# Designing a binder for a CoA-binding domain-containing protein

The target is a CoA-binding domain-containing protein from Bacteroidota.

Target sequence: MTITKANIDIFLTHKNIAVIGASARTKKFGNEVIKELVKKGYAVYPIHLTAETLEGVKCYHSIGELPAEVQSIHISTNNKKANDIIVAAKQKGMTQIWVQQRSENEKTYDLANGVNMITNQCFLMHLGPVKGGHKFHRSIKSFFGKLPK

Starting design, the first baseline: SEDEDLYEMFYRQALFLLDQFLDNNEDISLDEADDALDAFFDRVLGAFYNIYLEENPGASPGAIASARAILARVRRELRAEGRATVEENARSR

Folding the sequences together gives this model.
């Protein structure tokens, strides 16, 4: 998939955003996403099966529990879980889907149909970029395919 | 400051990559964690350093020393988080 600046800008205009993949026990990327979204004035809806709060924010325990105004979700789970979460988000009527995982196949293209899907981009570099961050991010993505799995 | 910006850039990118790495390798045992994380950080933060030098060919010795110190800080902080995630993954099995 070709991800454009316009796609990213559209995603960032949605101020009610669900976050799934953060941890109650450790500081994963999803935890940093929640913290930075709150700092930027977004209404954040963490999703976690059991935690009552994440990063000081009230959790929801499923996508189905989300208020209807929540049209955006950031997904930082593994590829297997991410596919099921995308399906659930689309069934809920969500239109803005950011998937951290880097897997692209025919299923990914099918899942992207009818929604603004952003994949394989570091959300935090787009939300609150630092000076030179976009160039550095591109350099890292160019190198990324050489990292051990 | 420039150091704060550099720290945020290195930290956010390294955390992003670490998160993907551990998600793709959920079966790493606690016994393997140190070696796996060392290999990850050696490769990833080594790449960060090389890219930094390439993009800042006029960097002063002081700036280079600061970049190294920041990378070492990022490594320490994220190693602690990586070990905790390996522990969490093991607990979930």
């Amino acid at each position: 998939m070709t991800i454009t600046k316009a796609n990213i800008d559209i995603f960032l205009t949605h101020k009610n955003i669900a976050v799934i993949g953060a941890s109650a026990r450790t500081k994963k990327f999803g935890n940093e996403v929640i913290k930075e979204l709150v700092k930027k004035g977004y209404a954040v809806y963490p999703i976690h099966l059991t935690a009552e709060t994440l990063e000081g924010v009230k959790c929801y325990h499923s996508i189905g529990e989300l208020p209807a105004e929540v049209q955006s979700i950031h997904i930082s789970t593994n590829n297997k879980k991410a596919n099921d979460i995308i399906v659930a988000a689309k069934q809920k009527g969500m239109t803005q889907i950011w998937v951290q995982q880097r897997s692209e196949n025919e299923k990914t293209y099918d899942l992207a149909n009818g929604v603004n899907m952003i994949t394989n981009q570091c959300f935090l570099m787009h939300l609150g970029p630092v000076k030179g961050g976009h160039k550095f991010h591109r350099s890292i993505k160019s190198f990324f395919g050489k990292l051990p799995k | 400051s420039e150091d704060e910006d550099l720290y945020e850039m290195f930290y956010r990118q390294a955390l992003f990559l670490l998160d993907q790495f551990l998600d793709n390798n959920e079966d790493i045992s606690l016994d393997e964690a140190d070696d796996a994380l060392d290999a990850f950080f050696d490769r990833v933060l080594g790449a960060f350093y090389n890219i930094y030098l390439e993009e800042n060919p006029g960097a002063s010795p002081g700036a280079i020393a600061s970049a190294r110190a920041i990378l070492a800080r990022v490594r320490r902080e994220l190693r602690a988080e990586g070990r905790a995630t390996v522990e969490e993954n093991a607990r979930s099995r």

Structures and outcomes alike are computed, not measured: each verdict below is a model's estimate of how well the two chains bind.

## 1. D19E

This round made one swap, D19E, in the binder's helix 1. The interaction made by the D19E variant was predicted to lose a great deal of strength against the baseline, which stayed as it was. In the baseline, D19 lay against the target's K28 and F29 and hydrogen-bonded to the backbone of F29 and to Q100. With E19 the model settled on no pose it could trust, so there were no new contacts to read. Both side chains carry a negative charge, so the extra length of glutamate is the likelier problem, though that is an inference.

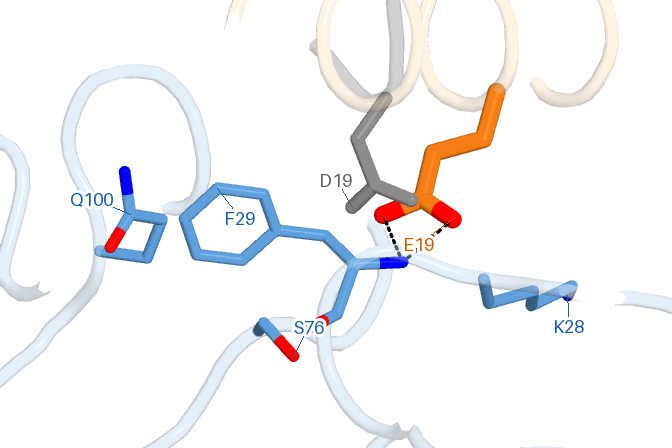
Close-up of D19E, with the old side chain in gray, the new one in orange and the target's K28, F29, S76 and Q100 in blue. Only one of the repeated predictions is pictured each time, with dashes for its possible hydrogen bonds; only those that persist from model to model count as bonds in the text.

## 2. E55L

The swap here was E55L, in helix 2. Computed for E55L: binding to the target about the same as before, so the baseline was kept. E55 had touched the target's K135 and hydrogen-bonded to S139. L55 gave up that hydrogen bond, stayed against K135 and gained contact with F136. A plausible reading is that the new greasy contact with F136 roughly paid for the lost polar one.

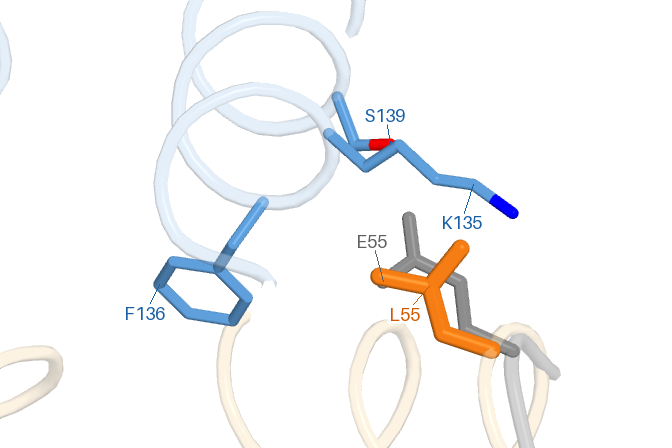
Close-up of E55L beside the target's K135, F136 and S139.

## 3. D19Y

Position 19 was swapped again, this time D19Y, still on the starting design. By prediction, the target was bound far less readily by the D19Y variant than by the baseline, which did not change. The aspartate's contacts with K28, F29 and Q100 were the ones at stake, and once more the model gave no reliable placement for the new side chain. Tyrosine is much larger than aspartate and has no negative charge; either difference could be to blame.

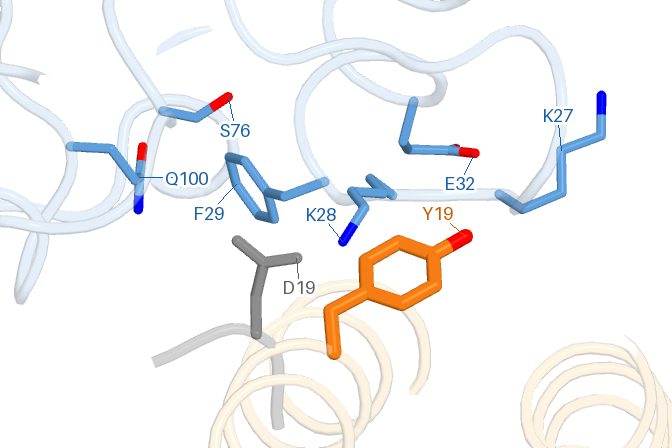
Close-up of D19Y among the target's K27, K28, F29, E32, S76 and Q100.

## 4. R12Y

This swap, R12Y, fell in helix 1. Versus the baseline, the R12Y variant was probably a far weaker binder, and it was not carried forward. R12 had formed a salt bridge with the target's E36, hydrogen-bonded to the backbone of L124, and rested on L124 and M125. Y12 touched E32, L124 and P129 instead. Nearby, the binder's Q13 lost F136 and H137, while F16 let go of Q121 and moved onto Q101 and R102. Tyrosine has no positive charge to offer E36, which probably explains part of the loss.

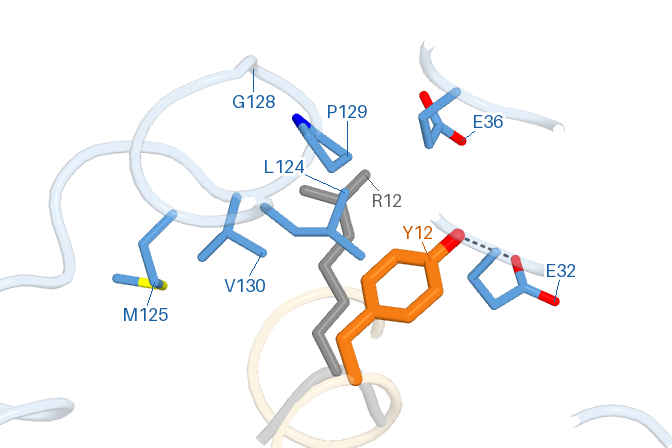
Close-up of R12Y with the target's E32, E36, L124, M125, G128, P129 and V130.

## 5. N24H

The swap was N24H, near the end of helix 1. In summary, N24H was predicted to be a neutral change, and the baseline stood. N24 had only grazed the target's N79 and Q101. H24 did more on paper: it hydrogen-bonded to N79 and lay against N79 and K149. The contacts do not explain why this brought no predicted gain.

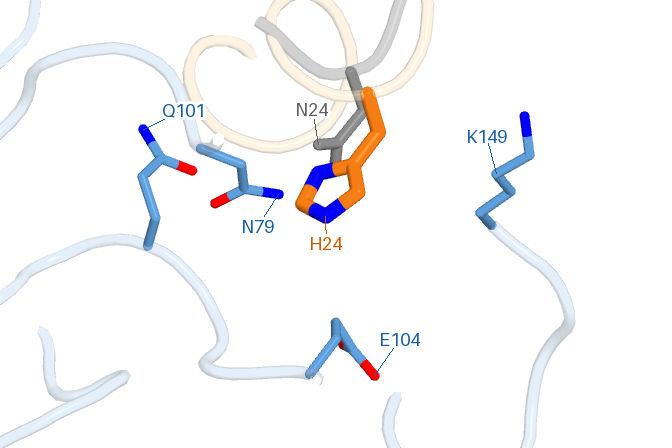
Close-up of N24H near the target's N79, Q101, E104 and K149.

## 6. F21M

Here the swap was F21M, in helix 1. The interaction made by the F21M variant was predicted to lose strength against the baseline, which was retained. Neither F21 nor M21 held a steady contact with the target, so the changes showed up elsewhere. D5 gained a salt bridge with K131 and R12 one with E32, while Q13 gave up C122, F136 and H137 for I140. The loss of Q13's contacts may have outweighed the new salt bridges, but nothing at position 21 itself accounts for the result.

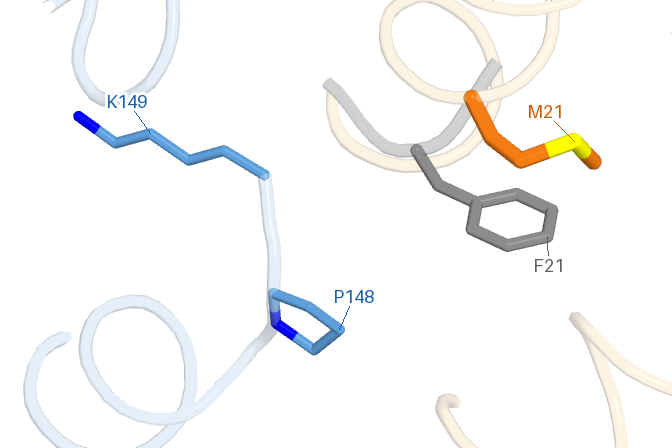
Close-up of F21M, drawn with the target's P148 and K149.

## 7. E88D

The swap was E88D, in helix 3. Computed for E88D: tighter binding to the target, so it was carried forward into a new baseline. E88 had hydrogen-bonded to the target's S23. D88 dropped that bond, formed a salt bridge with R25 and touched both R25 and T26. Pairing opposite charges at R25 is a reasonable explanation. Smaller shifts came along too: F16 reached N120 and N24 hydrogen-bonded to N79, while L15 lost K28 and D23 lost its hydrogen bond to Q101.

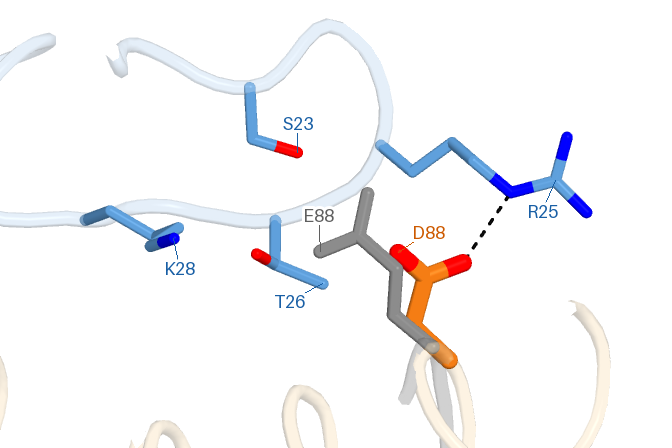
Close-up of E88D with the target's S23, R25, T26 and K28.

## 8. D19E

D19E was tried again, now on the baseline carrying D88. By prediction, the target was again bound far less readily by the D19E variant than by the baseline, which stayed in place. This time there was a pose to read. E19 kept its contact with K28 and its hydrogen bond to the backbone of F29, but lost its packing against F29 and its hydrogen bond to Q100. R12 also lost M125 and its hydrogen bond to the backbone of G128, and Q13 lost M125. Since the charge was unchanged, the longer side chain probably fits this spot poorly.

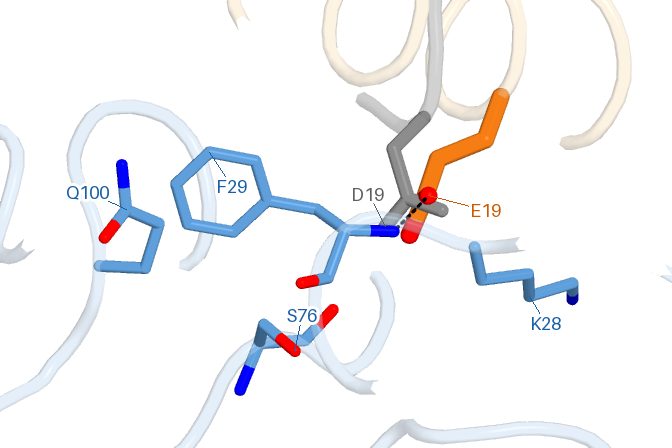
Close-up of D19E on the D88 background, with the target's K28, F29, S76 and Q100.

## 9. R12Y

R12Y also returned, on the same D88 baseline. Versus that baseline, the R12Y variant was probably a far weaker binder, and R12 was kept. The arginine now held E36 through a salt bridge, L124 and M125 by contact, and the backbone of G128 by a hydrogen bond. Y12 lay against E32, L124, P129 and V130, with more greasy surface but no charge partner for E36. Q13 lost M125, F136 and its hydrogen bond to H137. The missing positive charge again seems a likely cause.

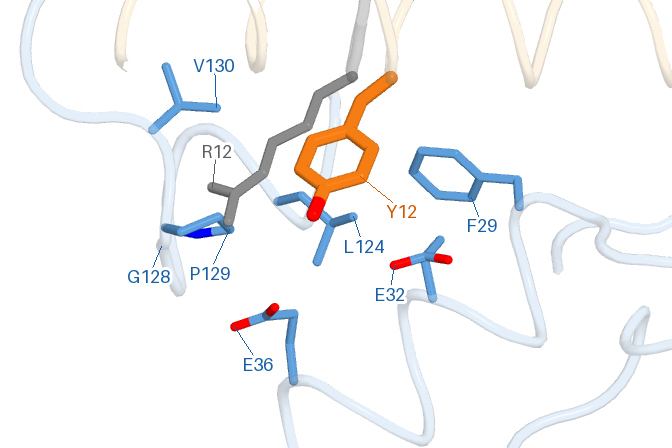
Close-up of R12Y on the D88 background, with the target's F29, E32, E36, L124, G128, P129 and V130.

## 10. D19T

The swap was D19T. In summary, D19T was a large predicted setback, and the baseline held. T19 stayed against K28 and F29 and kept the hydrogen bond to the backbone of F29, but lost the one to Q100. Elsewhere, D5 gained a salt bridge with K131, E8 came close to the like-charged E36, M9 lost G133, and R12 lost M125 and the backbone of G128. Threonine cannot supply aspartate's negative charge beside K28, which may have added to the loss of Q100.

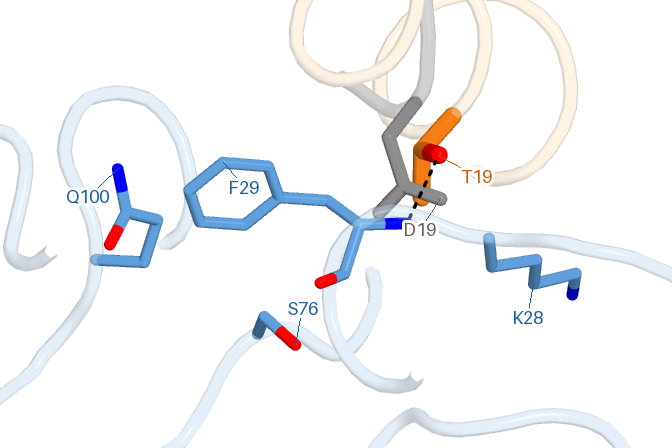
Close-up of D19T with the target's K28, F29, S76 and Q100.

## 11. Q13E

This swap, Q13E, was in helix 1. The interaction made by the Q13E variant was predicted to lose strength against the baseline, which remained. Q13 had touched the target's C122, M125, F136 and H137 and hydrogen-bonded to H137. E13 kept F136 and H137, including the hydrogen bond, and added I140, but lost C122 and M125. A charged side chain is probably less at home than a neutral one in such a largely greasy patch.

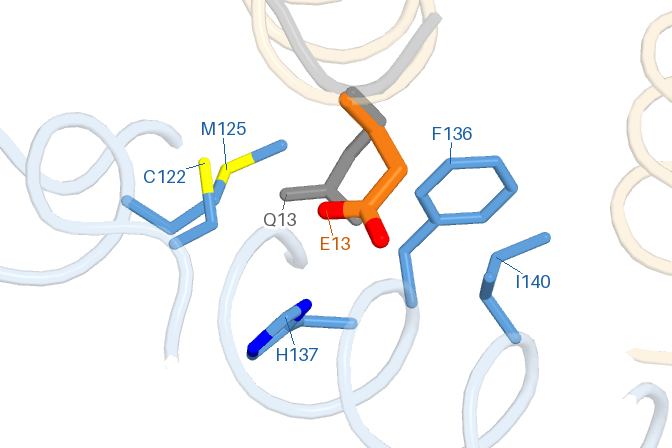
Close-up of Q13E with the target's C122, M125, F136, H137 and I140.

## 12. D23S

The swap was D23S, toward the end of helix 1. Computed for D23S: tighter binding to the target, so S23 joined D88 in the new baseline. D23 had formed a salt bridge with K28 and touched T77 and N78; S23 kept only N78. D19 also lost its hydrogen bond to the backbone of F29, and N24 lost its own to N79. The listed contacts only shrank, so they do not explain the predicted gain.

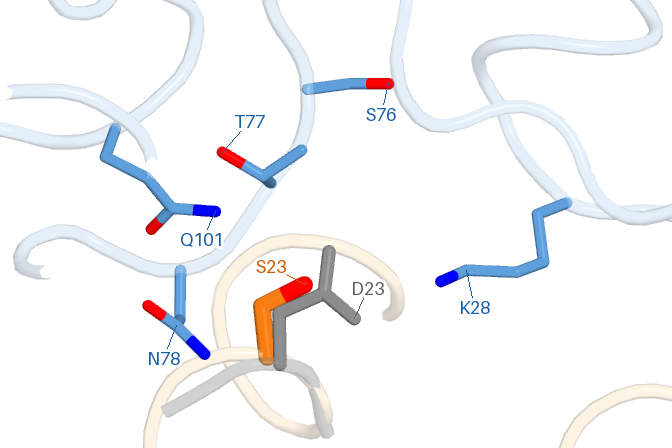
Close-up of D23S with the target's K28, S76, T77, N78 and Q101.

## 13. F16S

Next came F16S, in the middle of helix 1. By prediction, the target was bound far less readily by the F16S variant than by the baseline, which was kept. F16 had covered F29, Q100, N120, Q121 and C122. S16 touched only F29, though it hydrogen-bonded to Q100 and Q101. D19 gained a salt bridge with K28 but lost its hydrogen bond to Q100. Serine is probably too small to fill the space the phenylalanine occupied.

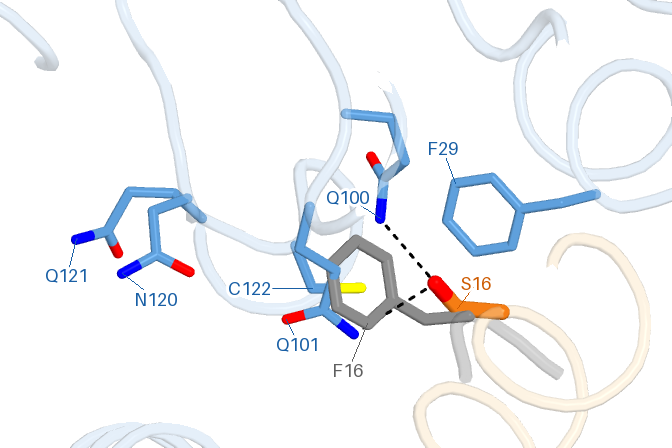
Close-up of F16S with the target's F29, Q100, Q101, N120, Q121 and C122.

## 14. F16M

The same position was then swapped to methionine, F16M. Versus the baseline, the F16M variant was probably a far weaker binder, and F16 stayed. M16 held F29 and C122 and picked up H137, but lost Q100, N120 and Q121. Q13 also lost C122 and M125. Methionine is greasy and fairly large, so those traits alone do not seem to be enough; the aromatic ring probably matters.

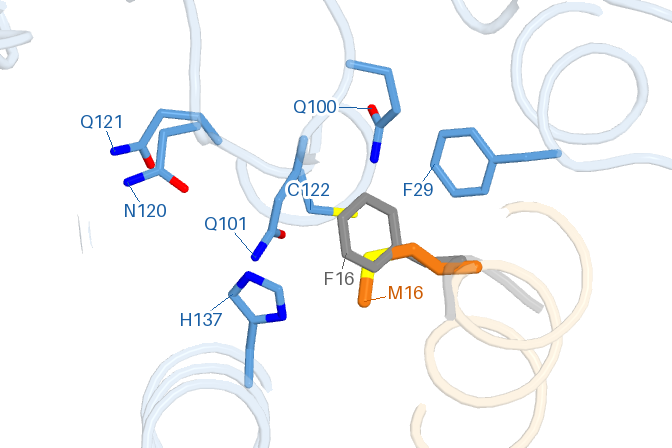
Close-up of F16M with the target's F29, Q100, Q101, N120, Q121, C122 and H137.

## 15. E8K

The swap was E8K, near the start of helix 1. In summary, E8K was a predicted improvement and was carried forward. E8 had come only marginally near the target's V130, while K8 lay properly against it. Lysine's long hydrocarbon stretch probably suits a greasy valine better than the shorter, acidic glutamate does.

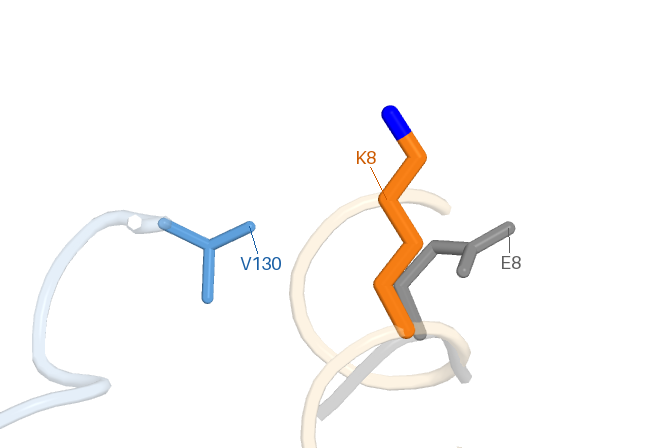
Close-up of E8K with the target's V130.

## The best design

The best design carries E88D, D23S and E8K together, and is predicted to bind far better than the starting one.

Final design: SEDEDLYKMFYRQALFLLDQFLSNNEDISLDEADDALDAFFDRVLGAFYNIYLEENPGASPGAIASARAILARVRRELRAEGRATVEDNARSR

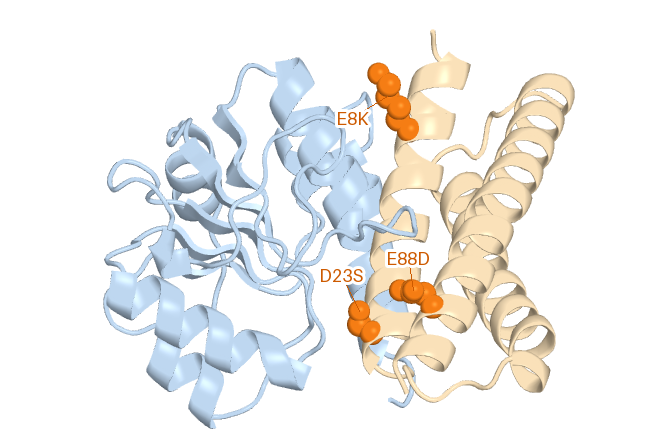
The whole final complex, with the target in pale blue, the binder in pale orange, and the side chains that differ from the start (K8, S23 and D88) as orange spheres.

## What this target wants from a binder

The predictions favor a helix 1 that keeps four residues. Position 16 needs a phenylalanine against F29, Q100 and the N120 to C122 stretch; serine and methionine both fell far short. Position 19 needs an aspartate beside K28, F29 and Q100; glutamate, threonine and tyrosine all failed badly, so neither charge nor small size alone is enough. Position 12 favors an arginine facing E36, not a tyrosine. Position 13 favors a neutral glutamine over glutamate among C122, M125, F136 and H137.

At the edges, the predictions favor a short acid at position 88 to meet R25, a lysine at position 8 against V130, and serine over aspartate at position 23, for reasons the contacts leave open. Position 21 is best left as phenylalanine, though it holds no steady contact with the target. Positions 24 and 55 tolerated the one swap each received. In helix 2, A47, F48 and I51 cover F136, I140 and F143 with greasy surface, but they were never varied, so their importance is only presumed.

What to avoid is disturbing the middle of helix 1, even to gain a salt bridge or hydrogen bond elsewhere: several variants made such gains and were still predicted to bind less well.